# Nanobody substitutions against the IGFBP-5 thyroglobulin type-1 domain

The starting design was a 118-residue nanobody (VHH) set against a helix and neighboring loops in the thyroglobulin type-1 domain of human insulin-like growth factor-binding protein 5 (IGFBP-5). Every structure and binding effect described here was computed, not measured.

Target sequence: QGPCRRHMEASLQELKASPRMVPRAVYLPNCDRKGFYKRKQCKPSRGRKRGICWCVDKYGMKLPGMEYVDGDFQC

Starting nanobody: EVQLVESGGGLVQPGGSLTLSCAASGSISGLYLMAWYRQAPGKKRELVAGITIVGTTYYMDSVKGRFTISRDNAKNSVYLQMNSLRAEDTAVYYCAAGDPLNPPDSYWGQGTLVTVSS

Structure prediction before any mutation:
């Protein structure tokens, strides 16, 4: 099972084990169908209609030179 | 803020072994992913091995069975044992740490060169 899917499952278990977790701790990673991280990760953000997005490799790490460009979404 | 410093790189013959070490300036116990990446000239930086906060490990296919990643939170250190080295393992190896759910917090070391050559 891929690293993103394992991360998602771990986050869900932490939510179930601690109902007082802050909402940002319950944000789940965006996984591809193979269970790896999608290159573009996004989460909701107060005051931003599009939320906040960033770029990662398939293991969820932001590499040097891997840039999110709003409006262009190039990762 | 965490600073990462790699050590243990060097020149080794094919078939040889090296242990890479990564010392952190602060606690790594809360960082979800610790990893070793490598970058050869002209190629993109790629994950070699990763270890999560709960001990789950990931390896690129070409190093499975030869490399072992480990994590010692009490010593704020991450290690990569490299055995049966091949010429294609030649690269600068980088220690990395981060939390995929908090993107500003990815940390990288300066790199340590591993050269596998006769």
């Amino acid at each position: 099972q891929g690293p993103c899917r394992r991360h998602m499952e771990a986050s869900l278990q932490e939510l179930k084990a601690s109902p007082r977790m802050v909402p940002r701790a319950v944000y789940l990673p965006n996984c591809d169908r193979k269970g790896f991280y999608k290159r573009k990760q996004c989460k909701p953000s107060r005051g931003r209609k599009r939320g906040i997005c960033w770029c990662v490799d398939k293991y969820g790490m932001k590499l040097p030179g891997m840039e999110y460009v709003d409006g262009d979404f190039q990762c | 803020e965490v600073q990462l410093v790699e050590s243990g790189g060097g020149l080794v013959q094919p078939g040889g072994s090296l242990t890479l070490s990564c010392a952190a300036s602060g606690s790594i116990s809360g960082l979800y992913l610790m990893a070793w990446y490598r970058q050869a000239p002209g190629k993109k930086r790629e994950l070699v091995a990763g270890i999560t906060i709960v001990g789950t490990t990931y390896y690129m296919d070409s190093v499975k069975g030869r490399f072992t990643i480990s994590r010692d939170n009490a010593k704020n250190s991450v290690y990569l044992q490299m055995n049966s080295l091949r010429a294609e393992d030649t690269a600068v190896y980088y220690c990395a740490a981060g939390d995929p759910l908090n993107p500003p917090d990815s940390y990288w070391g300066q790199g340590t060169l591993v050269t596998v050559s006769s």

Numbering is sequential along each chain, with no antibody scheme. The binder's Y32 (CDR1), P100 and L101 (both CDR3) gathered around H7 on the target helix, while its Y58 (CDR2) lay against target P3 and Y59. In the binder's framework, Y37 hydrogen-bonded to target D57, L47 met target Y59, and W108 covered target M61, L63 and P64. Each variant was compared with its parent, the best design at that point.

## Y32L, Y58W and L101F

In this model, Y32L, Y58W and L101F appeared to leave the nanobody far worse at binding. The original residues had touched target H7, P3, Y59, Y27 and P29 between them. The variant could not be placed reliably, so its contacts offered no explanation.

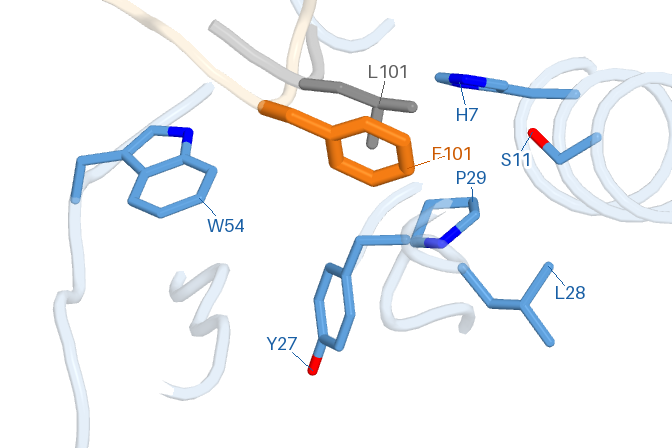
L101F, with the old side chain in gray, the new in orange, and target residues including H7, Y27 and P29 in blue. The close-ups each come from a single predicted structure, whose polar contacts are dashed; the text goes by what most predictions agree on, which may be fewer bonds.

## Y58W

The predicted binding change for Y58W alone was a large decrease. Tyrosine had rested on target P3 and Y59, whereas tryptophan gave no dependable pose. The larger indole may not have fitted there.

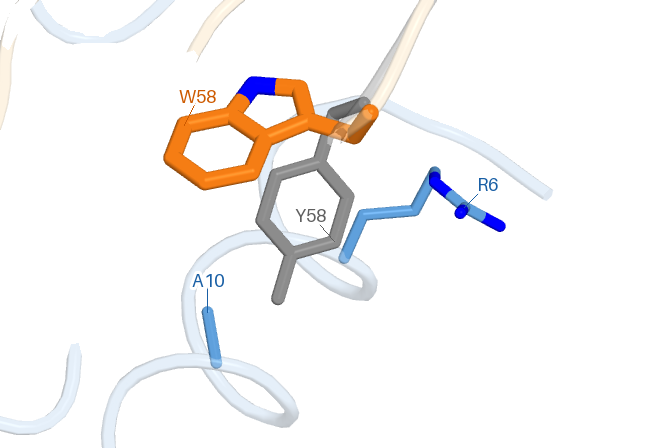
Y58W near target R6 and A10, with the old binder laid onto the new pose.

## Y32F

The predicted affinity with Y32F trailed the parent's. The substitution removed only a hydroxyl from the ring against target H7, yet the binder's placement became uncertain, leaving the cause unclear.

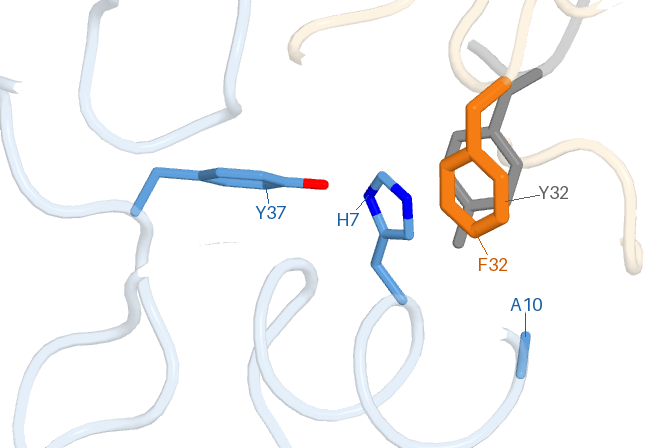
Y32F with target H7, A10 and Y37.

## Y32F, L33F and G98L

Per the model, binding moved upward after Y32F, L33F and G98L, and this variant became the parent. F32 kept target H7 and added R6, while position 33 shifted from target M61 to Y59. In CDR3, glycine had only grazed target M61, but L98 settled against target G60. Binder P104 also gained target Y27.

Larger nonpolar side chains may have fitted the target's Y59–M61 loop more closely. Since Y32F alone had been unfavorable, the gain presumably needed at least one of its companions.

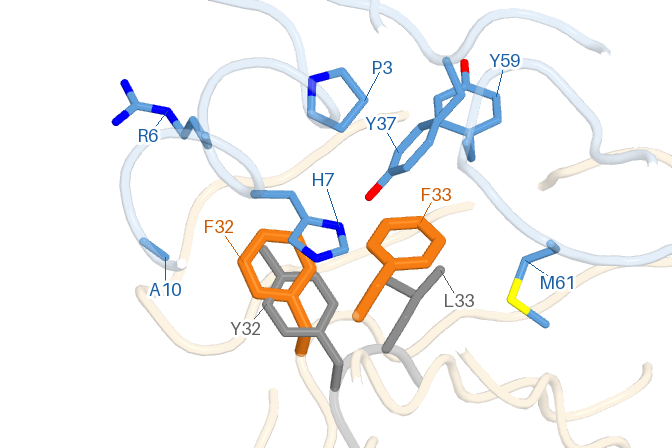
Y32F and L33F with target residues including R6, H7, Y59 and M61.

## S106W

In this model, S106W appeared to weaken binding. The CDR3 serine had touched target K62 and hydrogen-bonded to its backbone. Tryptophan spread across target W54, V56, G60, M61 and K62, bonding to the G60 backbone instead. However, binder Y37, A96 and L98 lost their packing against target D57, M61 and G60, respectively, suggesting that the bulky ring displaced useful neighbors.

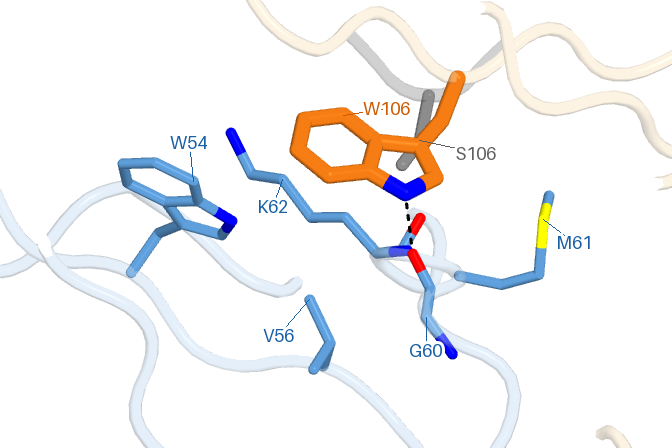
S106W with target W54, V56, G60, M61 and K62.

## F32Y and F33G

The computed effect of F32Y with F33G was a large drop in binding. The phenylalanines had covered target R6, H7 and Y59, and no trustworthy pose emerged without them. Glycine removed a packing surface and may have loosened CDR1.

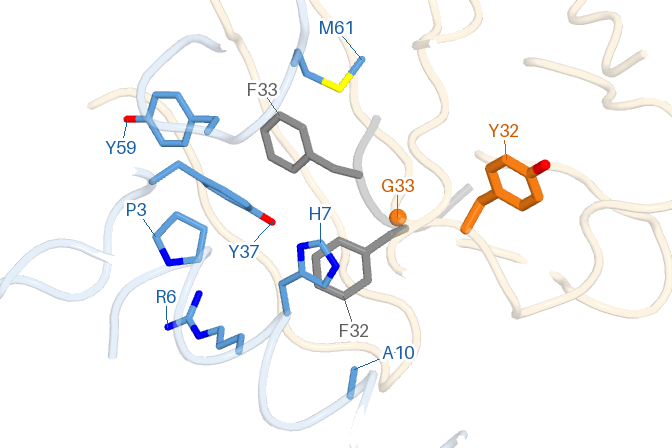
F32Y and F33G with target residues including R6, H7 and Y59.

## F32Y and F33M

The expected affinity with F32Y and F33M fell far short of the parent's. Again, a pose with rings on target R6, H7 and Y59 gave way to an uncertain one. Flexible methionine may have been a poor substitute for a flat ring, though its effect could not be separated from that of F32Y.

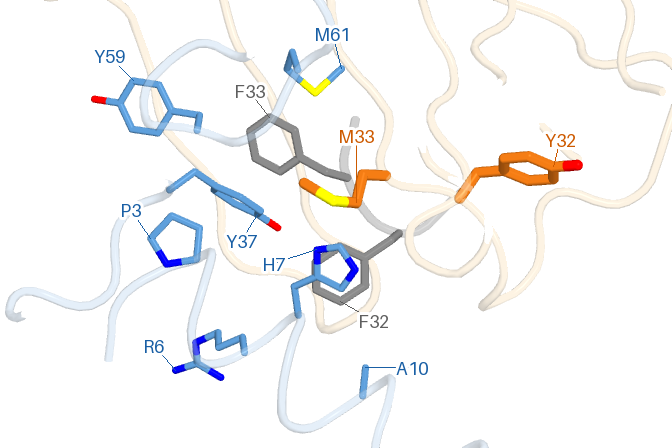
F33M and F32Y with target residues including H7, Y59 and M61.

## F32Y and L98K

Modelled binding moved downward after F32Y and L98K. Position 32 slid from target R6 and H7 to A10. K98 kept target G60, hydrogen-bonded to its backbone and reached M61. Although contacts formed elsewhere, binder P104 lost target Y27, and binder S106 and W108 lost interactions with target K62. Those losses, or the cost of partly burying a charge, may have outweighed the new bond.

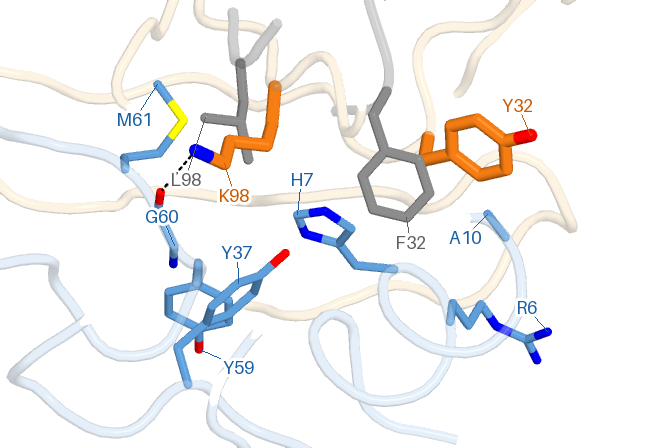
L98K and F32Y with target residues including H7, A10, G60 and M61.

## P100K and L101Y

In this model, P100K and L101Y appeared to make the nanobody better at binding, and both were carried forward. In the parent, P100 had leaned on target H7, while L101 no longer held a steady contact. K100 only brushed target H7 and E14, as Y101 did target Y27, but neighboring binder N102 gained packing against target V26 and Y27. The benefit may have been indirect, with the loss of rigid proline letting CDR3 resettle.

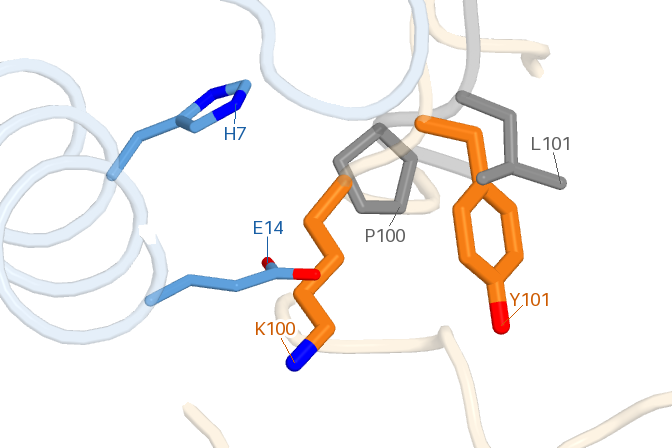
P100K and L101Y with target H7 and E14.

## F32K, K100Y and P104F

The predicted binding change for F32K, K100Y and P104F was negligible, so the parent stayed. Position 32 gave up target H7 for a glancing contact with E14, while Y100 packed against that histidine and hydrogen-bonded to it through the binder backbone. Position 104 kept target W54 but lost Y27. Binder Y101 gained a hydrogen bond to target E14, while binder N102 lost its packing on target V26 and Y27. Gains and losses plausibly cancelled.

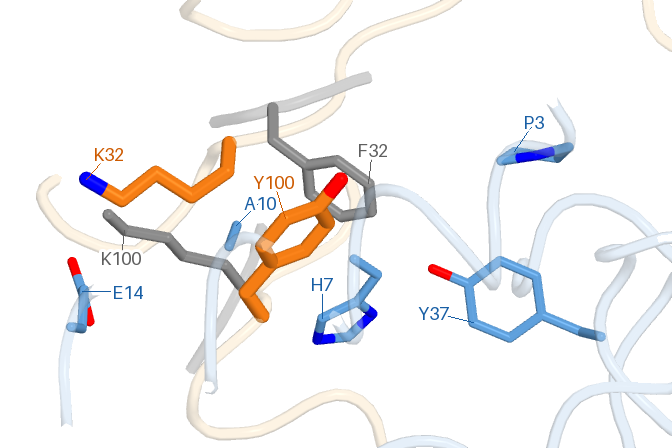
K100Y and F32K with target residues including H7, A10 and E14.

## F32Y, L98R and Y101F

The computed affinity with F32Y, L98R and Y101F trailed the parent's. Y32 only skimmed the target helix where F32 had packed against H7, and position 101 lost its light touch on target Y27. R98 added hydrogen bonds to target Y37 and the backbone of target Y59 and G60, but binder Y37, A96 and N102 each lost packing. As with lysine, new polar bonds apparently did not repay losses elsewhere.

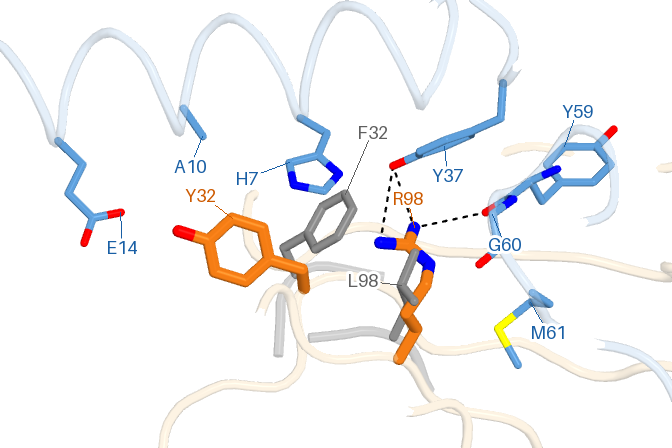
L98R and F32Y with target residues including H7, Y37, Y59 and G60.

## V54S and N102R

Per the model, binding moved neither up nor down after V54S and N102R, and neither was kept. In CDR2, serine made as little contact with target R6 as valine had. N102 had bonded to the backbone of target R24 and V26 and touched V26, Y27 and K43, whereas arginine engaged only target A25. New hydrogen bonds from binder K100 and Y101 to the target helix may have compensated.

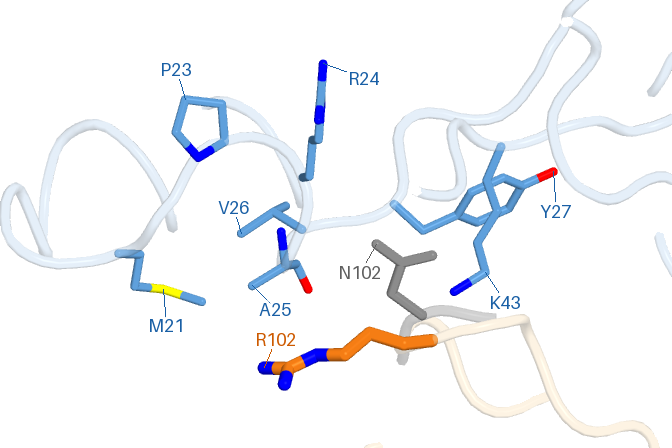
N102R with target residues including R24, A25, V26, Y27 and K43.

## V54Q

In this model, V54Q appeared to improve binding slightly, giving a new parent. Valine had scarcely reached target R6, but glutamine lay against it and hydrogen-bonded to its backbone, probably helped by its length and amide tip. Binder K100 and N102 also gained backbone-to-backbone bonds with target Y27 and A25, respectively, while binder Y37 lost target L63.

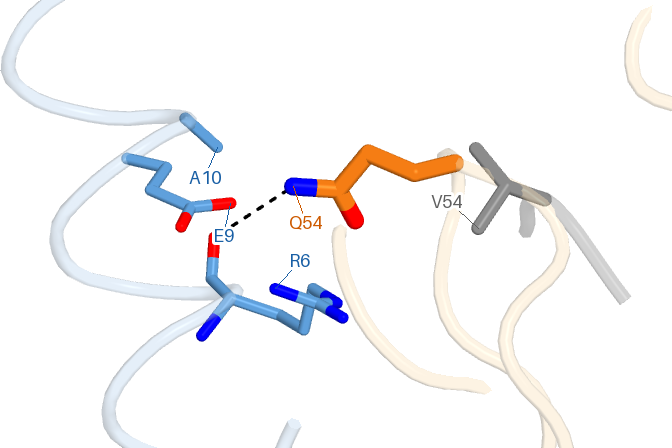
V54Q with target R6, E9 and A10.

## Q54D

The predicted binding change for Q54D was essentially none, and glutamine stayed. Aspartate traded the packing and backbone bond at target R6 for a salt bridge to it. Other contacts shifted both ways. Charged groups pay to shed water, which may explain why pairing them brought no net gain.

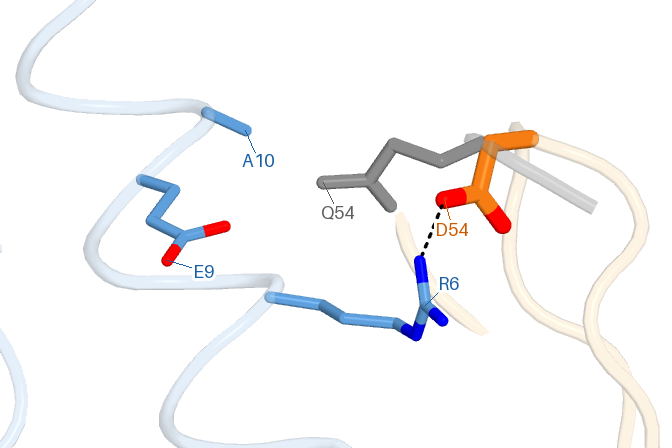
Q54D with target R6, E9 and A10.

## Y58F

The modelled affinity with Y58F roughly equalled the parent's, and tyrosine stayed. Phenylalanine lost the hydrogen bond to the target Q1 backbone but still lay against target G2, P3 and Y59. Some packing on the target helix also lapsed. The ring seemed to matter more than its hydroxyl.

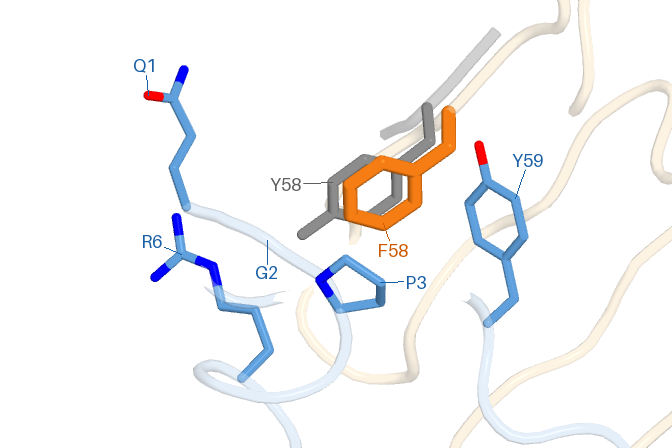
Y58F with target Q1, G2, P3, R6 and Y59.

## Final design: Y32F, L33F, V54Q, G98L, P100K and L101Y

The best design overall was the V54Q variant. It was predicted to bind far better than the starting nanobody, with moderate confidence in its interface.

Final sequence: EVQLVESGGGLVQPGGSLTLSCAASGSISGLFFMAWYRQAPGKKRELVAGITIQGTTYYMDSVKGRFTISRDNAKNSVYLQMNSLRAEDTAVYYCAALDKYNPPDSYWGQGTLVTVSS

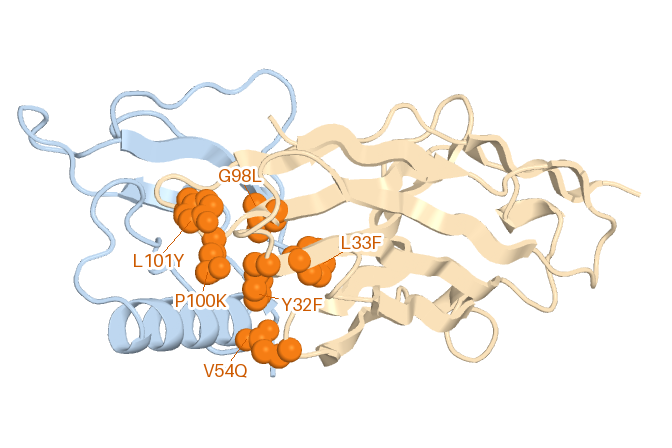
The final complex, with the target in pale blue, the binder in pale orange, and side chains that differ from the start as orange spheres.

## What the predictions favor

Around the target's Y59–M61 loop, the predictions favored aromatic and nonpolar packing from binder F33, L47, Y58, A96, L98 and W108. Hydrogen bonds from binder Y37 to target D57 and from the small binder S106 to the target K62 backbone flanked this patch. Either tyrosine or phenylalanine served at binder position 58.

Along the target helix, they favored binder F32 against target R6, H7 and A10, and a polar residue at binder position 54 able to engage R6, either glutamine or aspartate. In the final CDR3, K100 formed a salt bridge with target E14, and residues 101–105 spread over target R24, A25, Y27, K43, W54 and Y68. Binder positions 32, 100, 102 and 104 tolerated alternatives in certain combinations.

The predictions argued against tryptophan at binder positions 58 and 106. Glycine or methionine at 33 and a positive charge at 98 also fared poorly, but always alongside F32Y, so the blame remained shared. New hydrogen bonds often brought no predicted benefit when existing packing was lost.